Mutations in a minibinder against a Bacillales carrier domain-containing protein

Target, a carrier domain-containing protein from Bacillales: MREKLLELVLKTIDEFNIAYQQKLPLEKGEETPLYGKDGVVDSLGLVSLIVMIEQAIEDEWEVSLILADERALSQKTSPFLNVSLLVNYINSLMDEEIPVWTDRSL

Starting binder: RPRMRRIRQLTREVRAAVSELVNEMIENGASADEVIEVLNEAVDEMVEDPEEKKDVKEKLKLLFDVLYKAEQ

A model of the two together, with the target as the first chain:
Amino acid sequence: MREKLLELVLKTIDEFNIAYQQKLPLEKGEETPLYGKDGVVDSLGLVSLIVMIEQAIEDEWEVSLILADERALSQKTSPFLNVSLLVNYINSLMDEEIPVWTDRSL
Amino acid sequence: RPRMRRIRQLTREVRAAVSELVNEMIENGASADEVIEVLNEAVDEMVEDPEEKKDVKEKLKLLFDVLYKAEQ
């Protein structure tokens, strides 16, 4: 399931680049920087991207996640710094929402 | 859930409507509270339903609080 999350997030970033004329470097895959020290998007850009990802997850798995919540604030490293950290964070949220989320992976 | 889809759509619309102003405020050193106040005013102008207003304001506040703290 983590692999499907990664694919969905990268696809959503591709749509974001087109819709907001952004140039997030998708060729970097999981290492694509998002927000923060090495990040490419500003705070309003990240707001739009987060909302797009939430919608894409609901469209695919019928789960209404809220990515911007206190659990993100409790992380030692922000989950919004790059794609890998964001996918890991989302995967942990899905594991709470769907009891066998992780077990459905290979 | 049709309600969450609606709230996400409204959040994106409000953000788009004020993006230039808010970007200028951030560049000039505005606090998160100042930006949130502007966002709340935009929600009040653009969203008619009282429960949708509440939900969109909460969404924007959570997003900005999380992003602002991520920079620390």
């Amino acid at each position: 399931m983590r692999e499907k999350l990664l694919e969905l997030v990268l696809k959503t970033i591709d749509e974001f680049n087109i819709a907001y004329q952004q140039k997030l470097p998708l060729e970097k895959g999981e290492e694509t920087p998002l927000y923060g020290k090495d990040g490419v998007v500003d705070s309003l850009g990240l707001v739009s991207l987060i909302v797009m990802i939430e919608q894409a997850i609901e469209d695919e798995w019928e789960v209404s996640l809220i990515l911007a919540d206190e659990r993100a604030l409790s992380q030692k490293t922000s989950p919004f710094l790059n794609v890998s950290l964001l996918v890991n964070y989302i995967n942990s949220l899905m594991d709470e929402e769907i009891p066998v989320w992780t077990d459905r992976s290979l | 859930r049709p309600r969450m889809r609606r709230i996400r759509q409204l959040t994106r619309e409000v953000r788009a409507a004020v993006s230039e102003l808010v970007n200028e405020m951030i560049e000039n050193g505005a606090s998160a509270d100042e930006v949130i106040e502007v966002l709340n005013e935009a929600v009040d102008e653009m969203v008619e339903d009282p429960e949708e207003k509440k939900d969109v304001k909460e969404k924007l506040k959570l997003l900005f609080d999380v992003l602002y703290k991520a920079e620390q």

Nothing here is measured in the laboratory; all structures and effects on binding are computed.

Is the binder with Leu62Phe stronger, weaker or unchanged?

Prediction: About unchanged, so the starting design remains the parent. On binder helix 3, leucine only grazes target Ala68, while phenylalanine covers Ala68, Asp69, Glu70 and Leu73. Binder Val66 and Lys69 lose packing, perhaps cancelling the gain.

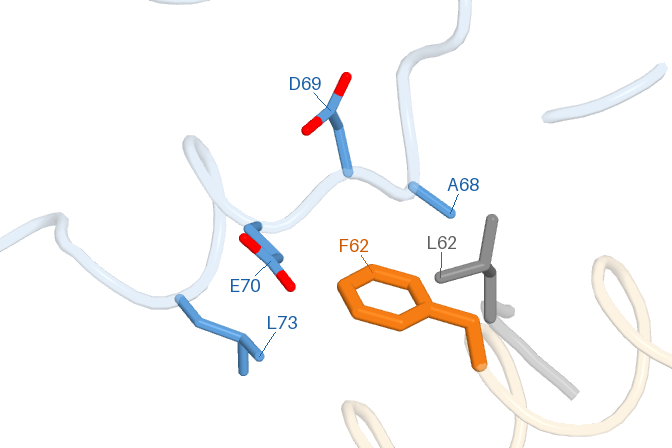
Leu62Phe, with the old side chain gray, the new one orange, and target Ala68, Asp69, Glu70 and Leu73 blue. Only one of the repeated predictions is pictured each time, with dashes for its possible hydrogen bonds; the discussion ignores those that don't recur across predictions.

What does Arg1Glu do to affinity?

Prediction: It reduces it. The backbone of binder Arg1, in a loop, hydrogen-bonds to target Glu58. The candidate cannot be placed reliably, though repulsion between the glutamates is a plausible cause.

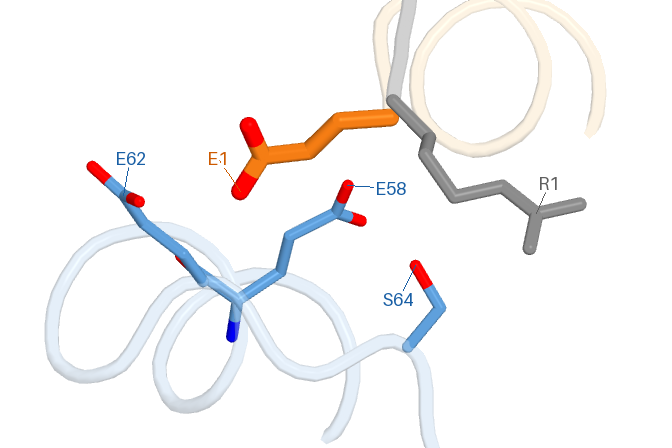
Arg1Glu overlaid on the parent's pose, near target Glu58, Glu62 and Ser64.

If the binder carries Arg8Pro, does binding get stronger?

Prediction: No, it weakens. Arg8, on binder helix 1, forms salt bridges with target Glu54 and Glu58, hydrogen-bonds to Gln55 and touches Val51. Proline cannot make those bonds and may distort the helix; no dependable complex emerges.

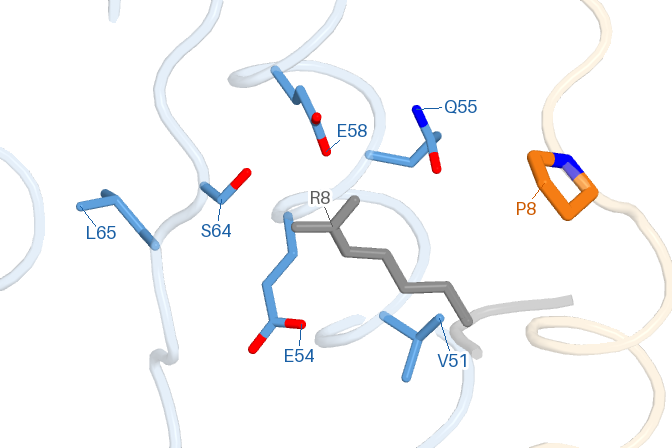
Arg8Pro overlaid on the parent's pose, near target Val51, Glu54, Gln55 and Glu58.

Does Glu71Gln make a better binder?

Prediction: Yes, and it becomes the parent. This helix 3 position loses its hydrogen bond to target Tyr35 but still rests against it. Binder Leu67 moves from target Tyr35 and Ser43 to Val47 and Ile50. Removing a charge may let the hydrophobic surfaces fit better.

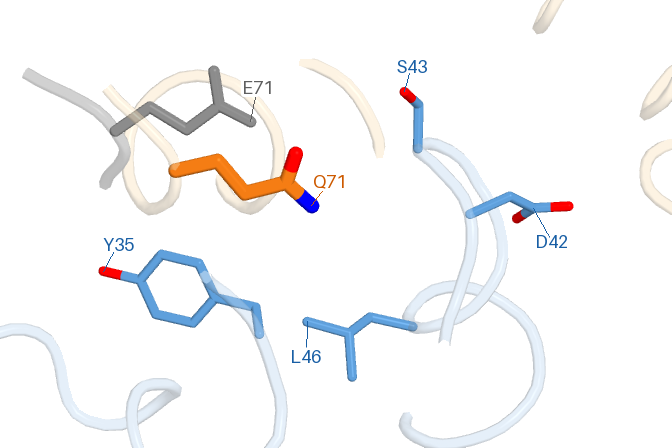
Glu71Gln beside target Tyr35, Asp42, Ser43 and Leu46.

How does Leu62Phe fare against this new parent?

Prediction: It fares worse. The ring again extends contact from target Ala68 to Asp69, Glu70 and Leu73, but binder Phe64, Leu67 and Lys69 each lose packing, which may outweigh the addition.

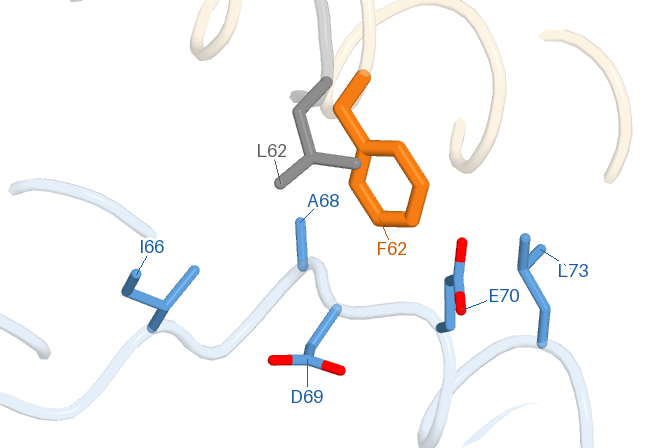
Leu62Phe among target Ile66, Ala68, Asp69, Glu70 and Leu73.

If only improved binders merit the budget, does Leu63Gly qualify?

Prediction: No, binding falls sharply. Leu63, on binder helix 3, sits against target Val47, Ile50 and Val51. Glycine probably leaves that hydrophobic patch bare and loosens the helix, and the candidate's placement is uncertain.

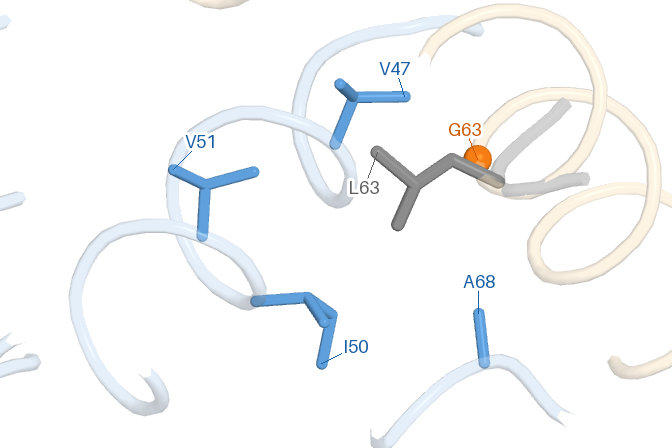
Leu63Gly overlaid on the parent's pose, near target Val47, Ile50 and Val51.

Does Leu63Val with Ala70Trp count as stronger, weaker or unchanged?

Prediction: Weaker. The shorter valine touches target Val47 and Ala68 but loses Ile50 and Val51. Further along helix 3, tryptophan trades alanine's contacts with target Tyr35 for a hydrogen bond to the Ala72 backbone and packing around Gln75 and Phe80. Neither mutation can be blamed alone.

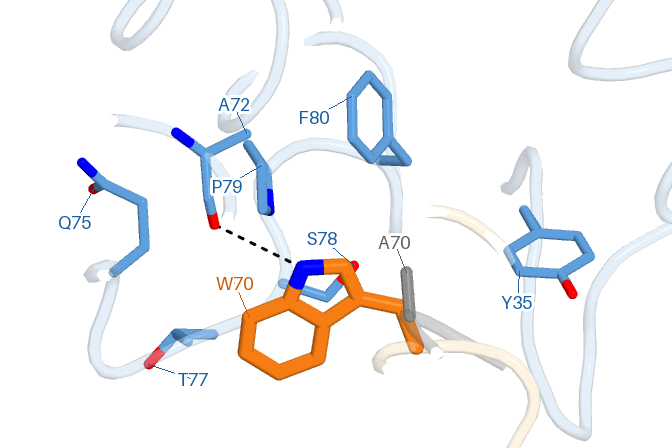
Ala70Trp with target Tyr35, Ala72, Gln75 and Phe80.

What do Arg5Lys and Leu63Asn together do to affinity?

Prediction: They reduce it greatly. In the parent, helix 1 Arg5 forms a salt bridge with target Asp59; the candidate has no trustworthy bound structure. Lysine keeps the charge, so polar asparagine facing the hydrophobic patch is the likelier, though unproven, cause.

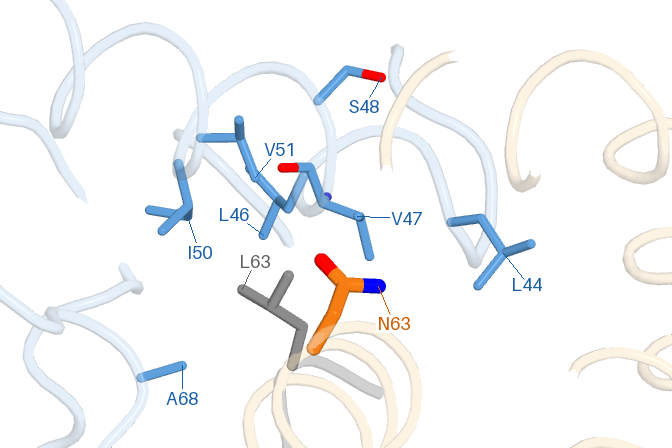
Leu63Asn overlaid on the parent's pose, near target Val47, Ile50, Val51 and Ala68.

With Asp65Leu, does binding get stronger?

Prediction: Yes, much stronger, and this candidate becomes the parent. Aspartate on helix 3 makes no lasting target contact, whereas leucine lies against target Leu73. Covering that nonpolar side chain probably explains the gain.

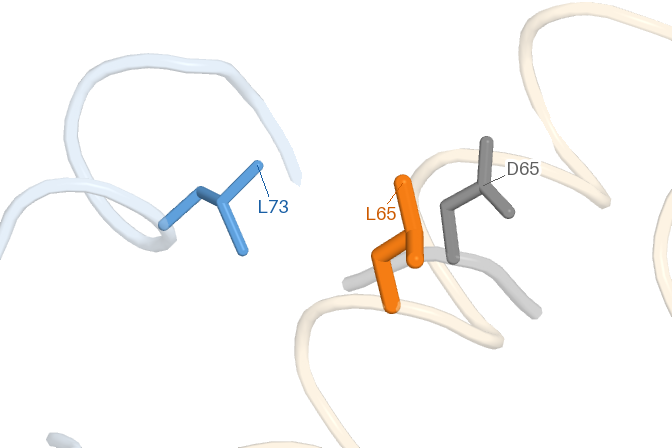
Asp65Leu beside target Leu73.

Does Arg15Val make a better binder?

Prediction: No, a worse one. Valine on helix 1 preserves packing with target Leu44 and Val47 but loses arginine's hydrogen bond to the Leu44 backbone, suggesting that the long, polar side chain matters.

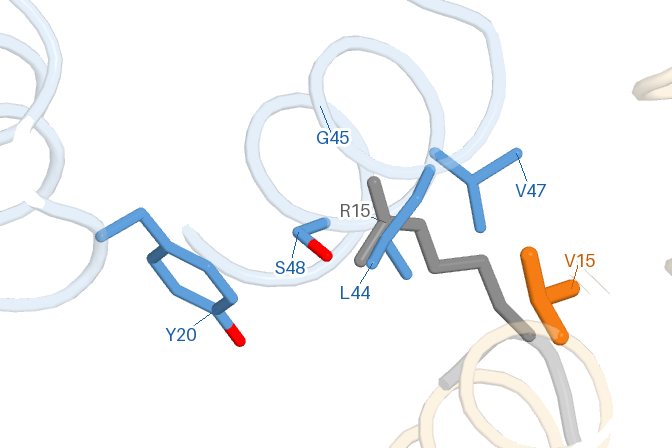
Arg15Val near target Leu44, Val47 and Ser48.

How does Phe64Asp compare with the parent?

Prediction: It binds less well. Phenylalanine on helix 3 leans on target Leu44, while aspartate finds no stable partner. A small, charged group seems poorly suited to this nonpolar neighbor.

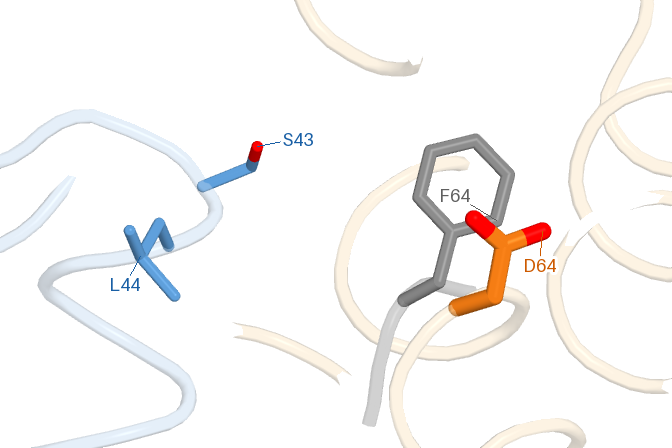
Phe64Asp near target Ser43 and Leu44.

On a budget reserved for better binders, does Arg1Ser with Leu62Phe qualify?

Prediction: Yes, binding rises, and both mutations enter the parent. Serine exchanges arginine's salt bridges to target Glu58 and Asp59 for a backbone hydrogen bond to Glu58. Phenylalanine spreads from target Asp69 to Ala68, Glu70 and Leu73. Binder Lys69 regains target Leu73, and binder Glu58 no longer crowds the like-charged target Glu70. The mutations' separate shares are unknown.

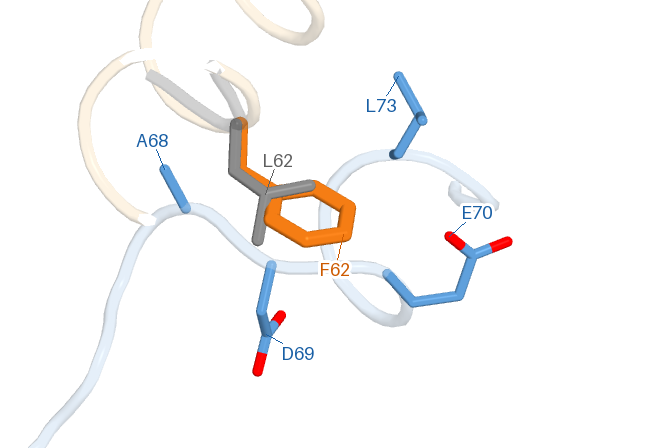
Leu62Phe against target Ala68, Asp69, Glu70 and Leu73.

Where does Phe62Leu with Leu63Ile belong: stronger, weaker or unchanged?

Prediction: Weaker. Binder position 62 retains only target Asp69, while isoleucine keeps leucine's contacts with target Val47, Ile50 and Ala68. The missing ring may be responsible, but so may isoleucine's different branching.

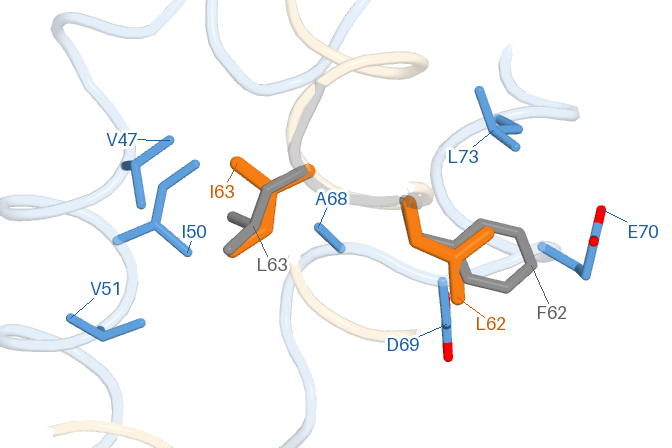
Phe62Leu and Leu63Ile with target Val47, Ile50, Ala68, Asp69 and Leu73.

What does Arg15Val do to the current parent's affinity?

Prediction: It lowers it. Binder Arg15 now has a salt bridge to target Asp42 as well as its bond to the Leu44 backbone. Valine loses both, and its retained packing apparently cannot compensate.

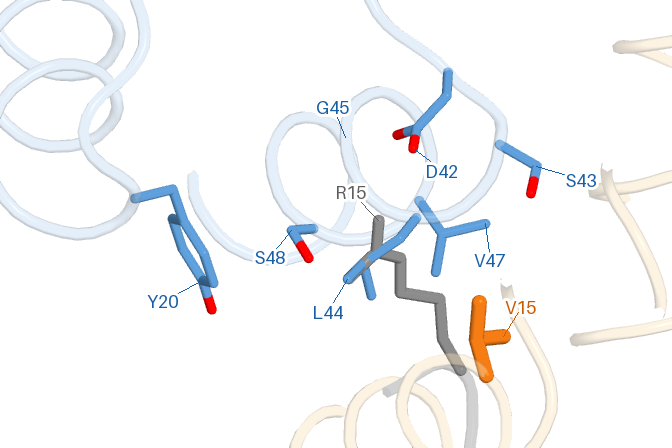
Arg15Val near target Asp42, Leu44 and Val47.

If the binder carries Lys69Met, does it hold more tightly?

Prediction: No, far more weakly. Lysine on helix 3 touches target Leu73 and hydrogen-bonds to the backbones of Leu73 and Gln75. Methionine merely brushes Leu73, and its lack of a hydrogen-bond donor probably accounts for the loss.

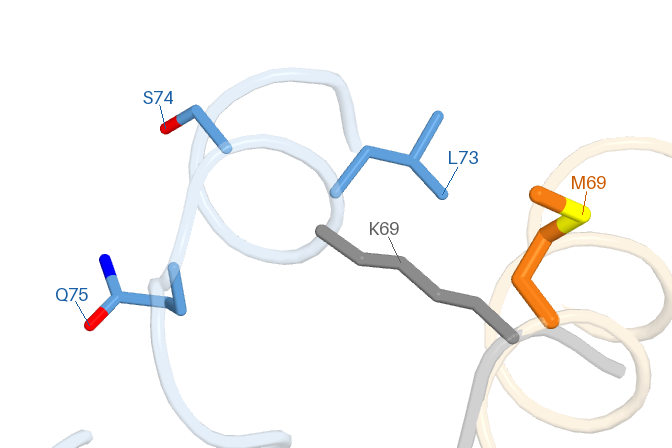
Lys69Met beside target Leu73, Ser74 and Gln75.

Do Arg12Pro and Asn23Ile make a better binder?

Prediction: No, a much worse one. On binder helix 1, Arg12 hydrogen-bonds to target Tyr20, and Asn23 to target Asp42 and the Ser43 backbone. The candidate finds no convincing docking position. Proline may break the helix and isoleucine cannot supply those bonds, so either could contribute.

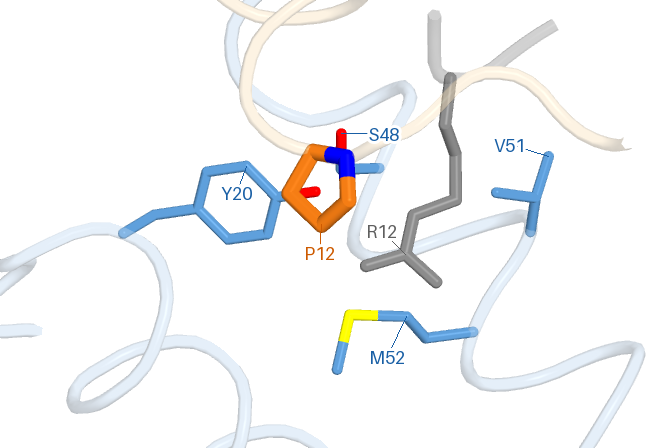
Arg12Pro overlaid on the parent's pose, near target Tyr20, Val51 and Met52.

How does Asn23Ser with Phe62Ile fare against the parent?

Prediction: It fares far worse. Serine touches target Leu44 but loses asparagine's hydrogen bonds, and isoleucine gives up target Ala68 and Leu73. The binder shifts, and its Arg5 loses the salt bridge to target Asp59. Either mutation, or both, may drive this.

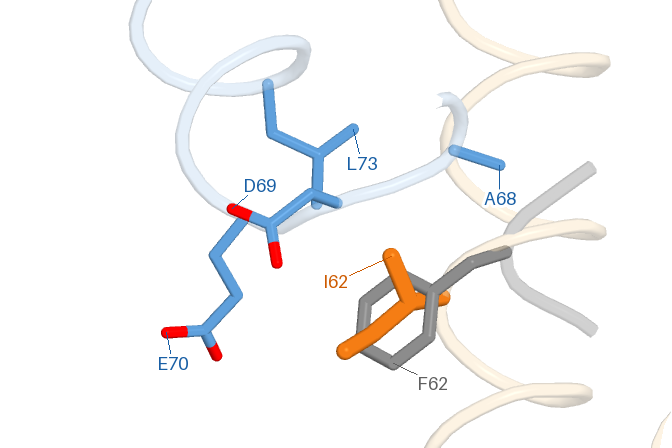
Phe62Ile with target Ala68, Asp69, Glu70 and Leu73.

If only gains in binding are worth funding, does Val66Ala qualify?

Prediction: No, binding drops steeply. Valine on helix 3 nestles among target Ala68, Ala72, Leu73 and Phe80. Alanine reaches only Phe80, probably leaving a hydrophobic hollow underfilled.

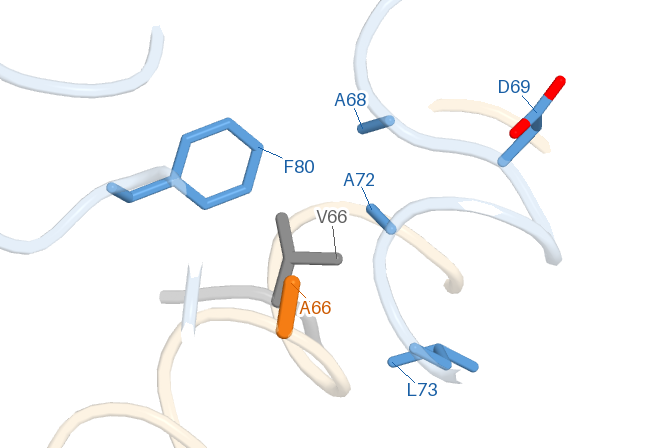
Val66Ala among target Ala68, Ala72, Leu73 and Phe80.

Is the Arg12Leu candidate stronger, weaker or unchanged?

Prediction: About unchanged, and the parent stays. Leucine loses the hydrogen bond to target Tyr20 and contact with Met52, but keeps Val51 and adds Ser48. Binder Arg15 gains a hydrogen bond to target Ser48, possibly helping to balance the exchange.

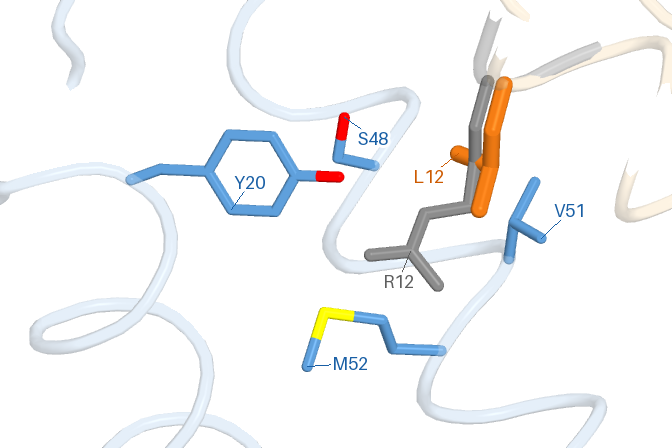
Arg12Leu near target Tyr20, Ser48, Val51 and Met52.

The best design overall carries Arg1Ser, Leu62Phe, Asp65Leu and Glu71Gln. Its interface is modelled with confidence, and it is predicted to bind far better than the start.

Final binder: SPRMRRIRQLTREVRAAVSELVNEMIENGASADEVIEVLNEAVDEMVEDPEEKKDVKEKLKFLFLVLYKAQQ

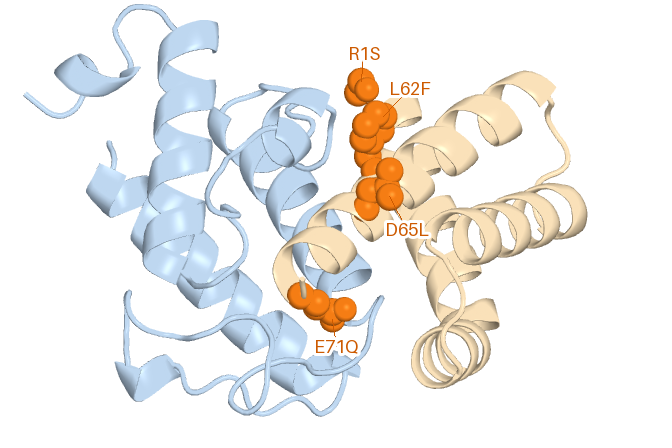
The final complex, with the target pale blue, the binder pale orange and the mutated side chains as orange spheres.

Against this target, the predictions favor a hydrophobic face on binder helix 3: Leu63 on target Val47 and Ile50, Phe64 on target Leu44, Leu65 on target Leu73, and Val66 between target Ala68 and Phe80. Neutral glutamine is preferred to glutamate at binder position 71. Binder Phe62 depends on context, being neutral or harmful alone in earlier parents but part of a gain alongside Ser1 once Leu65 is present.

Around that face, the predictions favor long, positive binder side chains: Arg8 for target Glu54 and Glu58, Arg15 for target Asp42 and the Leu44 backbone, and Lys69 for the target backbone at Leu73 and Gln75. Binder Arg5 and Asn23 also make polar contacts but are never changed alone, while position 12 tolerates leucine. The modelled results argue against shrinking binder positions 63 or 66, placing acids at 1 or 64, making 15 or 69 nonpolar, and putting proline in helix 1.